# Two Helices on a Copper-Operon Repressor: A Case Study in Molecular Recognition

Target, a negative transcriptional regulator of a copper transport operon from Gammaproteobacteria: MQLSEFELEVISLLWKLEESTAPELHKEIIKDKDVTYSTVKTIIDRLEKKAAIKRIKNYGRTIVYAPAVKQESLQKPMIKKFIEKVCAGNPRLLLNHLMEDEKLSDDDIAYLQSIINKRK

Starting binder, a 63-residue minibinder: SESEEERAERLAALFADLFFKLFRRLLRRELGDSVSDEEIEKAARIISRSFSRRFAEAILAAQ

The two are predicted to dock like this:
Amino acid sequence: MQLSEFELEVISLLWKLEESTAPELHKEIIKDKDVTYSTVKTIIDRLEKKAAIKRIKNYGRTIVYAPAVKQESLQKPMIKKFIEKVCAGNPRLLLNHLMEDEKLSDDDIAYLQSIINKRK
Amino acid sequence: SESEEERAERLAALFADLFFKLFRRLLRRELGDSVSDEEIEKAARIISRSFSRRFAEAILAAQ
Repeated sequence: MQLSEFELEVISLLWKLEESTAPELHKEIIKDKDVTYSTVKTIIDRLEKKAAIKRIKNYGRTIVYAPAVKQESLQKPMIKKFIEKVCAGNPRLLLNHLMEDEKLSDDDIAYLQSIINKRK
Repeated sequence: SESEEERAERLAALFADLFFKLFRRLLRRELGDSVSDEEIEKAARIISRSFSRRFAEAILAAQ
């Protein structure tokens, strides 16, 4: 299952809320993003078509949606592929790449080195 | 009006918890009982922040 940036944002919000409606999701999203209700509804329809979310009940004419896939089941393969790309599938090499991260502070690097040095 | 950096941070936050759980498990496996749970969790938080950001940047670059 391949999701776009905005589809990931919407389903992640739904994982947090557990269940919601299109108007409620739109209200939450516009706190951070300038998007129309129509745009949000299009993303919801795409997620439903991909079987990422499902309809669980109605409040009158308003459809209530819930996630149809677990967060880990969707996200874990994406993360695994990324780690394989960056570290050639070797998780031990992950730490070597961290030492090159310019956004890590000297204190964070020293701490990671101290933990690694406890290895047997 | 949202910068690319802000987009990357927001997207990274969506994966940070799973990165944390994966790195915590990896570190426990590699380091064994020589490291406390608190030490493992602190290390995993540092690593997850770095890699979730890189992962988000990779997603955005591929879009």

The structures here are computed models, and the verdicts on binding are likewise predictions of interface quality, with no experiment behind them.

## The site

The target offers a nonpolar surface built from several helices. L8 comes from its first helix, M78, I79, F82 and I83 from a long central one, and L94, L98, L112 and I115 from those that follow. Charged residues ring this surface: E5, E9 and D108 are acidic, while K33, K85, K103, K118 and R119 are basic.

The binder is two helices joined by a short loop. In the starting model, its helix 1 lays L14, F15 and F19 along the target's L8 and I79 region, and its helix 2 sets I46, I47, F51 and F55 against the stretch from M78 to L112. At the rim, the binder's E39 pairs with the target's K118 and its R49 with D108. Each mutant below is compared with the incumbent, the best design so far.

## The inner faces of the two helices

The first mutant carries R29E, I47M and F51L. It is expected to be a stronger binder than the starting design, and becomes the incumbent. On helix 2, I47 rests on the target's L98 and L112, while M47 reaches L94, L95 and L98. L51 keeps the contacts of F51 with L94 and L98. Residue 29, on helix 1, has no steady target contact before or after, but the neighboring E30 gains a salt bridge with the target's R119. Flexible, nonpolar methionine probably suits this greasy patch, though the three mutations cannot be credited separately.

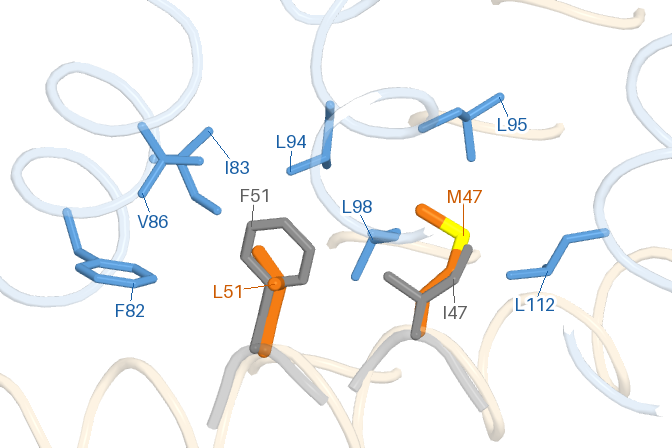
Close-up of F51L and I47M, with the old side chains gray, the new ones orange, and the target's F82, I83, V86, L94, L95, L98 and L112 blue. In every panel, a dashed line is a polar contact in that particular model; the text goes by what most predictions agree on, which may be fewer bonds.

The next mutant combines L18G and L26M, both on helix 1. The predicted effect is positive, and the pair is carried forward in a new incumbent. L18 lies against the target's E72, Q75, K76 and I79; G18 keeps only a light touch on I79. Residue 26 loses a slight contact with P91 and still grazes L94. Elsewhere, the binder's F19 gains I83. Losing so much contact at position 18 would not suggest an improvement, and the listed contacts do not explain one.

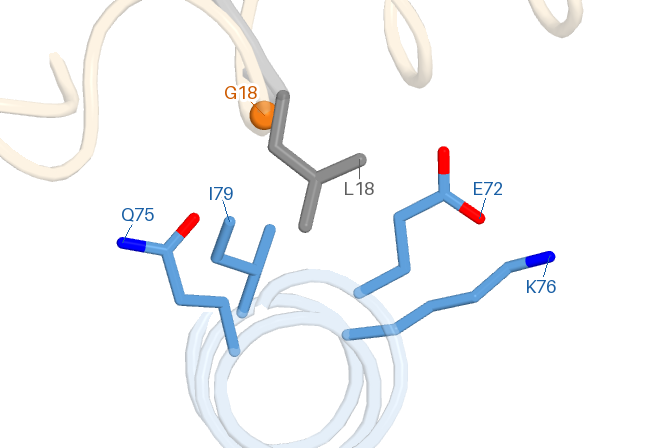
Close-up of L18G beside the target's E72, Q75, K76 and I79.

## The termini, the loop and the rim

E2L, R10K and Q63N come together in the following mutant. The predicted effect is neutral, so the incumbent stays. L2, near the binder's start, gains contact with the target's D32. On helix 1, R10 forms a salt bridge with the target's E9 and sits near the like-charged K33; K10 pairs with D32 instead. At the far end, N63 only grazes S4 and E5. Lysine and arginine are both positively charged, which may be why either serves at position 10 beside these acidic residues.

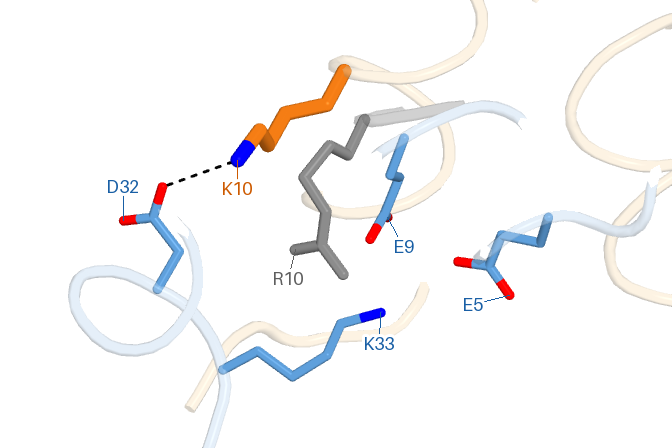
Close-up of R10K with the target's E5, E9, D32 and K33.

With L31F, K42F and L60F, the mutant is expected to be a much weaker binder, and it is set aside. F31, at the end of helix 1, keeps L31's contacts with the target's I115, I116 and R119 and adds R92 and L95. F42 still meets Y111, and F60 still meets E5. The losses lie nearby: the binder's S34 gives up its hydrogen bond to the backbone of K118, and E39 and A43 both leave I115. A larger ring at position 31 may disturb these neighbors, but the three phenylalanines are not tested apart.

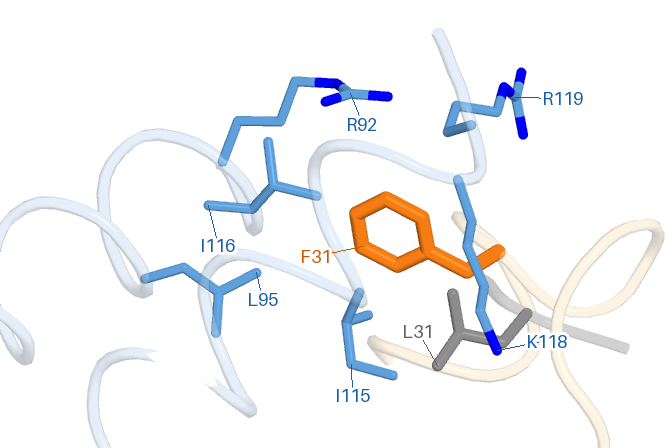
Close-up of L31F with the target's R92, L95, I115, I116, K118 and R119.

## Around M78, I79 and I83

F15W, E39L and L51T make up the next mutant. A large negative effect is predicted, and the incumbent is unchanged. Before mutation, F15 rests on the target's L8, Q75, M78 and I79, while L51 covers F82, I83, L94 and L98. E39 forms a salt bridge with K118, and its backbone hydrogen-bonds to Y111. The model gives the mutant no reliable placement, so its new contacts cannot be read. One likely cost is charge, since leucine at position 39 cannot pair with K118.

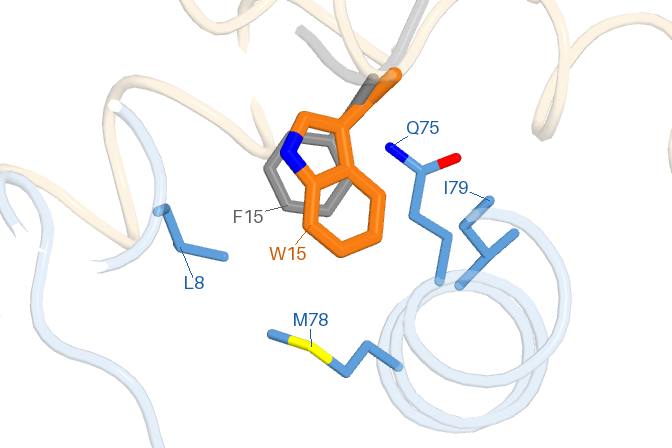
Close-up of F15W with the target's L8, Q75, M78 and I79.

L22W and M47I are paired in another mutant, which is expected to be a much weaker binder and is not kept. L22, on helix 1, only grazes the target's I79 and I83. M47, on helix 2, has fuller contact with L94, L98 and L112. Once again the mutant's position is too uncertain to show what replaces these contacts. Both new residues are nonpolar, and isoleucine already occupied position 47 in the starting design, so neither chemistry nor contacts say which mutation is at fault.

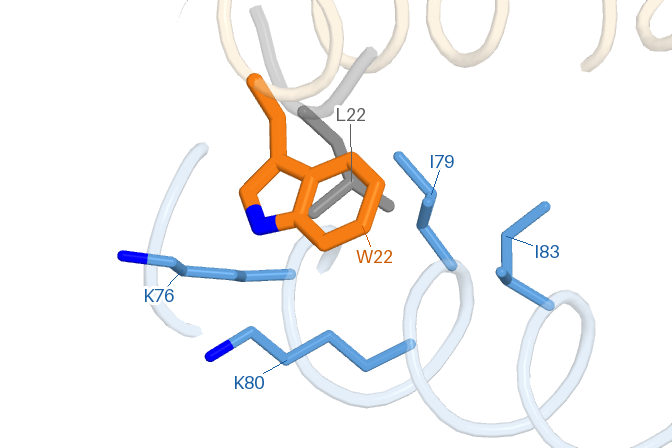
Close-up of L22W, laid onto the earlier design's pose, with the target's K76, I79, K80 and I83.

## From the K118 corner to H97

V35Q, L60N and Q63Y are introduced together. The mutant is predicted to bind far less well, leaving the incumbent in place. In the loop, V35 sits against the target's K118, whereas Q35 makes only slight contact with K118 and I115. N60 stays on E5, and Y63 stays on S4. Around them, S34 loses its hydrogen bond to the backbone of K118, E39 loses I115 and L14 loses E9, although M26 gains G89 and P91. Polar glutamine is probably a poorer cover than valine at this corner, but the other two changes may contribute.

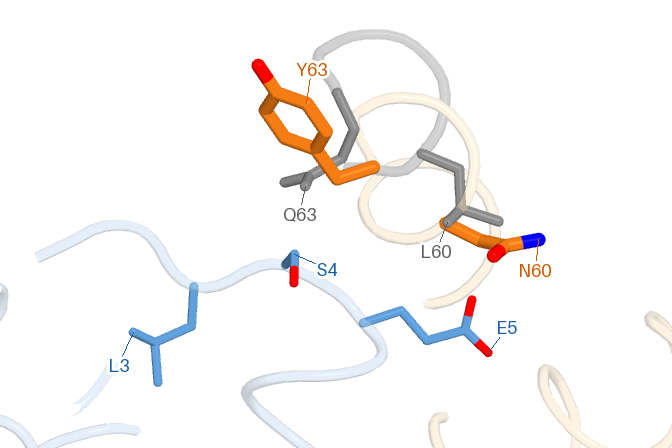
Close-up of Q63Y and L60N with the target's L3, S4 and E5.

The mutant with F15S, R53I and F55N has a strongly negative predicted effect, and it goes no further. F15 and F55 both rest on the target's M78; F15 also covers L8, Q75 and I79, and F55 covers F82. R53 lies along K103 despite their like charges. No dependable pose emerges for the mutant. Serine and asparagine are smaller and more polar than phenylalanine, so they are likely to leave this nonpolar surface poorly covered. The part played by R53I remains unknown.

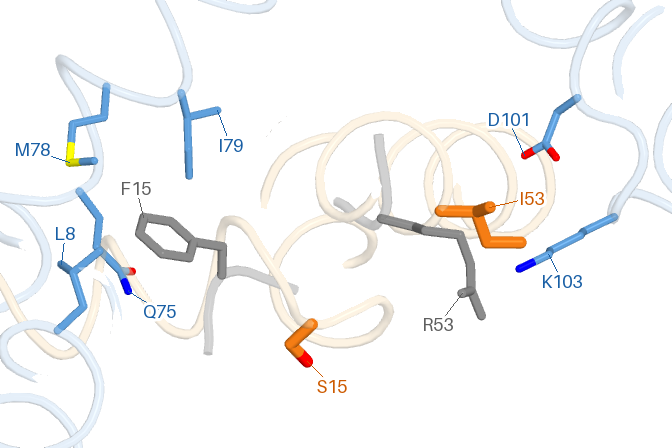
Close-up of F15S and R53I, laid onto the earlier design's pose, with the target's L8, Q75, M78, I79, D101 and K103.

L14H, G18M and R54Y define the next mutant. It is expected to be a much weaker binder, and the incumbent stands. L14 touches the target's E9 and S12, and its backbone hydrogen-bonds to Q75. G18 barely meets I79. On helix 2, the side chain of R54 hydrogen-bonds to the backbone of H97. The mutant cannot be placed with confidence, so the fate of these contacts is unclear. Tyrosine lacks arginine's positive charge and differs in shape, which may cost the H97 contact, but the prediction does not separate the three mutations.

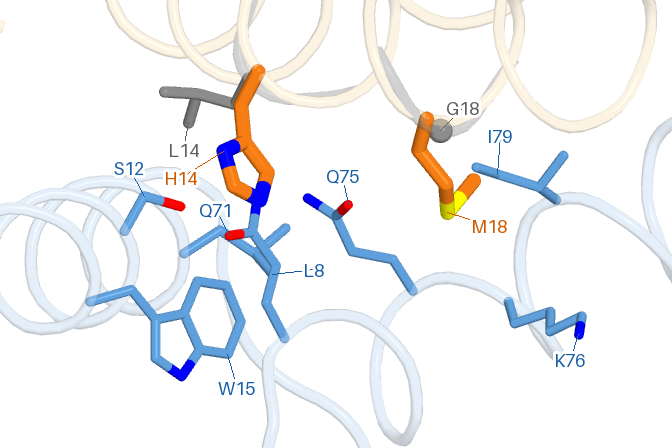
Close-up of L14H and G18M, laid onto the earlier design's pose, with the target's L8, S12, W15, Q71, Q75, K76 and I79.

## The two ends of helix 1

L11I and L60V are both modest changes of shape. Together they are expected to give a weaker binder, so neither is adopted. L11 rests on the target's L8, but I11 shifts to E5. V60 only grazes E5, which L60 covers more fully. The binder's own E5 also loses its salt bridge with K103. Exchanging a nonpolar partner for a charged one probably suits residue 11 poorly, although L60V may share the cost.

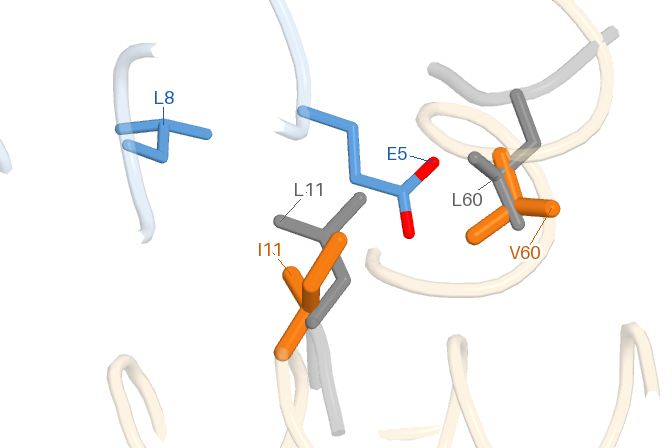
Close-up of L11I and L60V with the target's E5 and L8.

L31V and R54Q have a neutral predicted effect, and the incumbent remains. V31 gives up L31's side-chain contacts with the target's I115, I116 and R119, while its backbone hydrogen-bonds to that of K120. Q54 still hydrogen-bonds to H97. Nearby, E30 loses its salt bridge with R119, but M26 gains P91 and L27 gains I116. Glutamine is uncharged yet polar, which may be enough to preserve the link to H97.

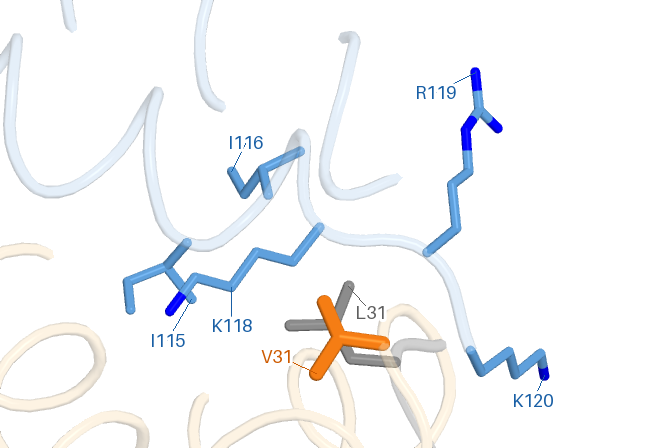
Close-up of L31V, from the mutant with R54Q, with the target's I115, I116, K118, R119 and K120.

L31V returns with L11Y and R53Q. This time the mutant is expected to be much weaker, and it is dropped. Y11 touches the target's E5 and L8, V31 keeps only I116, and Q53 has no steady contact where R53 lay along K103. The K118 corner loosens too: S34 loses its hydrogen bond to that residue's backbone, E39 leaves I115, and E30 loses R119. M26 gains I83, G89 and P91. Since L31V is neutral beside R54Q, suspicion falls on L11Y, R53Q or the combination.

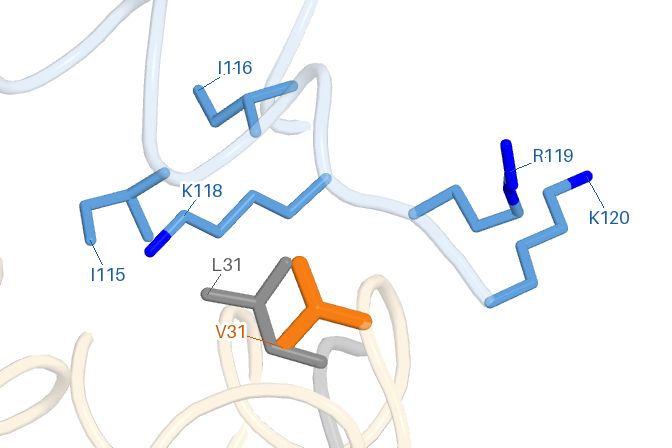
Close-up of L31V, from the mutant with L11Y and R53Q, with the target's I115, I116, K118, R119 and K120.

L22K, L31V and F55I form another mutant with a large negative predicted effect, and the incumbent holds. K22 rests on the target's I79, V31 keeps only R119, and I55 keeps M78 but loses F82. The binder's L14 gains L8 but loses its backbone hydrogen bond to Q75, and F15 leaves Q75 and I79. New contacts from R7 and R10 to the target's E5 do not make up for this. A lysine charge against nonpolar I79 is a plausible cost, though F55I also trims contact.

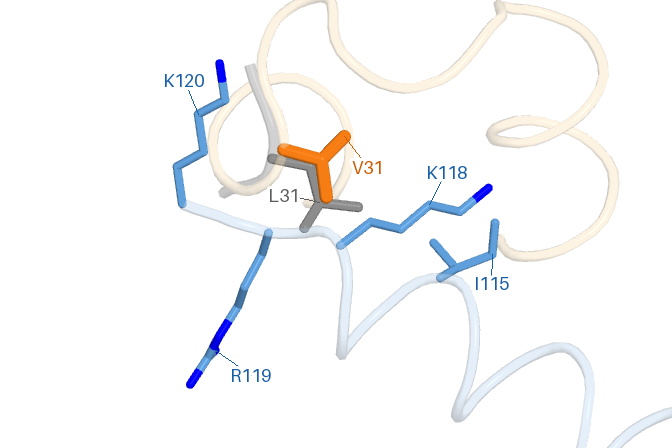
Close-up of L31V, from the mutant with L22K and F55I, with the old binder laid onto the new pose and the target's I115, K118, R119 and K120 shown.

## Position 14 and the charged margins

F19V, E39N and I46Y are made together, and the mutant is expected to be a much weaker binder. None of them is carried forward. F19 covers the target's I79, F82 and I83, I46 meets D108 and L112, and E39 holds K118. The mutant has no trustworthy placement from which to read replacements. Asparagine has no negative charge to offer K118, a likely loss, while the effects of F19V and I46Y cannot be isolated.

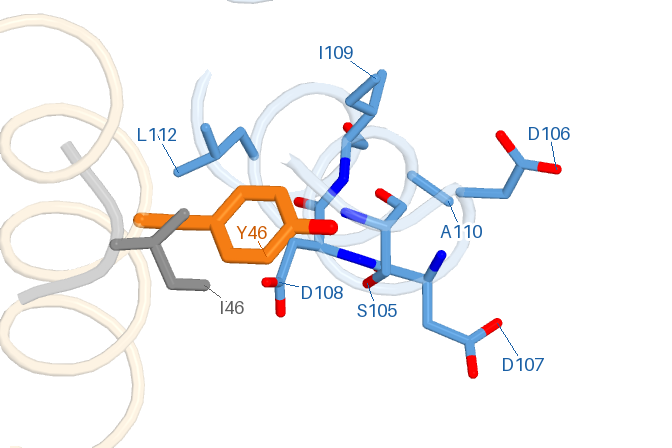
Close-up of I46Y, laid onto the earlier design's pose, with the target's S105, D106, D107, D108, I109, A110 and L112.

L14S, F15N and E39I also produce a strongly negative prediction, and the incumbent is retained. The mutations affect L14's contacts with the target's E9 and S12, F15's cover over L8, Q75, M78 and I79, and E39's salt bridge with K118. The new pose is again unreliable. Small, polar asparagine is probably a poor substitute for phenylalanine on that nonpolar surface, but all three changes could matter.

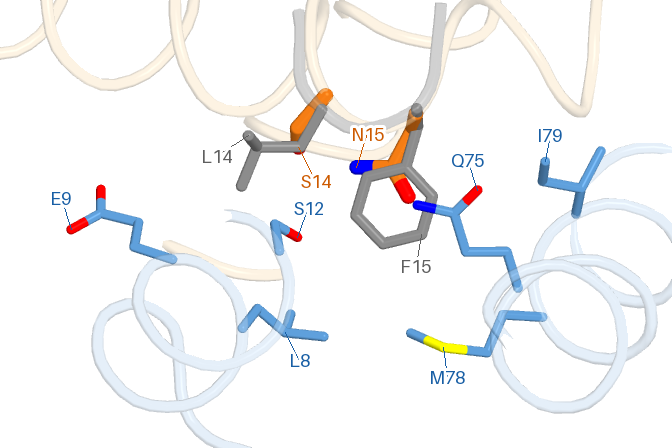
Close-up of F15N and L14S, laid onto the earlier design's pose, with the target's L8, E9, S12, Q75, M78 and I79.

E5D, L14F and R49I yield a mutant expected to be a weaker binder, and it is not adopted. F14 actually broadens its contacts, reaching the target's L8, S12, W15, Q71 and Q75 and keeping its backbone hydrogen bond to Q75. Elsewhere, D5 barely meets K103, and I49 loses the salt bridge that R49 makes with D108. E30 and R53 also lose their contacts with R119 and K103. Uncharged isoleucine cannot replace the pairing with D108, which probably outweighs some of the gain at position 14.

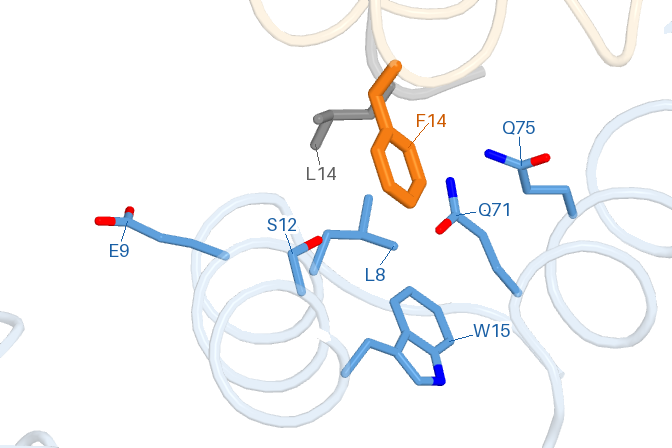
Close-up of L14F with the target's L8, E9, S12, W15, Q71 and Q75.

## The long helix from I79 to K85

L22W, L31V and A58E are combined in the next mutant. It is expected to be a stronger binder and becomes the new incumbent. W22 lies against the target's I79, K80 and I83, where L22 barely reached. V31 touches I115, I116, K118 and R119 only lightly. On helix 2, A58 grazes F82, while E58 rests on it and forms a salt bridge with K85. M26 gains L94, and E39 loses I115. The new pairing of opposite charges at K85 probably helps, but the credit belongs to the set.

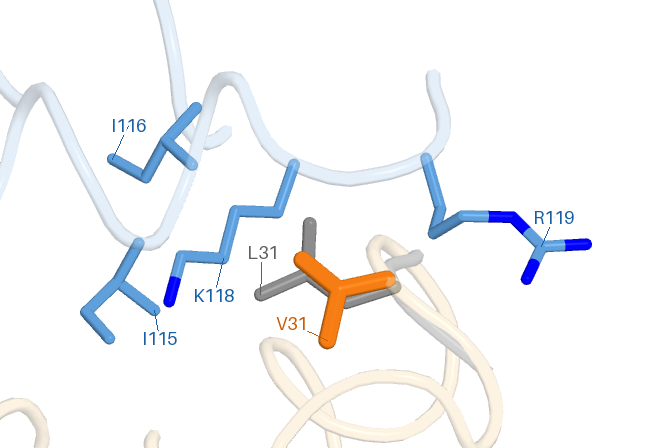
Close-up of L31V, from the mutant with L22W and A58E, with the target's I115, I116, K118 and R119.

L14I, F23W and F55A are then tried on that design. The mutant is expected to be much weaker, and the incumbent stays. I14 keeps L14's contacts and adds the target's L8, but W23 retains L94 and loses I83, while A55 retains F82 and loses M78. Nearby, W22 leaves K80, and both M26 and M47 leave L94. Alanine is probably too small to cover what F55 covers, though F23W may also contribute.

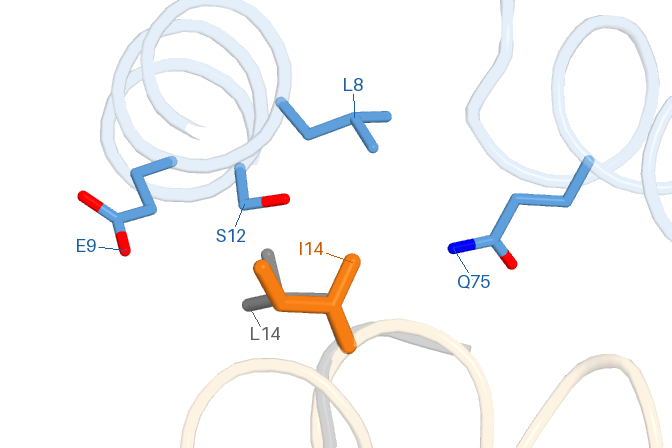
Close-up of L14I with the target's L8, E9, S12 and Q75.

## The best design

The overall best is the mutant that added L22W, L31V and A58E to the earlier R29E, I47M, F51L, L18G and L26M. It is predicted to bind much more strongly than the starting design.

Final binder: SESEEERAERLAALFADGFFKWFRRMLREEVGDSVSDEEIEKAARIMSRSLSRRFAEEILAAQ

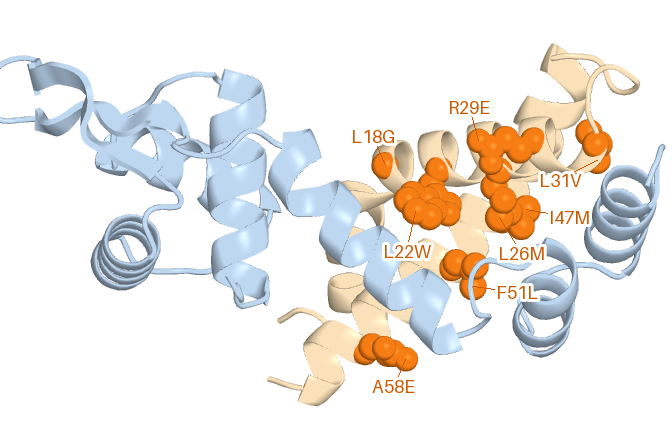
The whole final complex, with the target pale blue, the binder pale orange, and the side chains that differ from the start shown as orange spheres.

## What this site asks of a binder

The predictions favor a broad nonpolar face with charges placed around its rim. On the binder, F15, F19 and F55 cover the target's L8, M78, I79, F82 and I83. Every replacement tried at these three positions, whether polar, small or simply a different nonpolar residue, falls in a much weaker predicted mutant. Each arrives with other changes, so the case for keeping phenylalanine is consistent but not isolated. M47 and L51 serve the neighboring L94 and L98 patch, where flexible or branched nonpolar side chains are favored.

Position 14 appears to need leucine: histidine, serine, phenylalanine and isoleucine all occur in weaker predicted mutants, even when contacts increase. More contact is therefore no guarantee of a better prediction. Position 22 can use tryptophan, but its fortunes depend on its companions, and lysine there looks unwise. Position 31 accepts valine in some combinations, while phenylalanine appears only in a much weaker one.

At the rim, opposite charges are the safest choice. The predictions favor a glutamate at 39 facing the target's K118, an arginine at 49 facing D108 and a glutamate at 58 facing K85. At position 10, either arginine or lysine seems acceptable. Position 54 tolerates glutamine, which keeps a hydrogen bond to H97, whereas tyrosine occurs only in a much weaker set.

What to avoid, then, is polar or undersized residues on the M78 to I83 surface, and uncharged ones where a salt bridge already stands. Glycine at 18 is a reminder of the limits of such rules: it belongs to the best predicted design, and the contacts do not say why.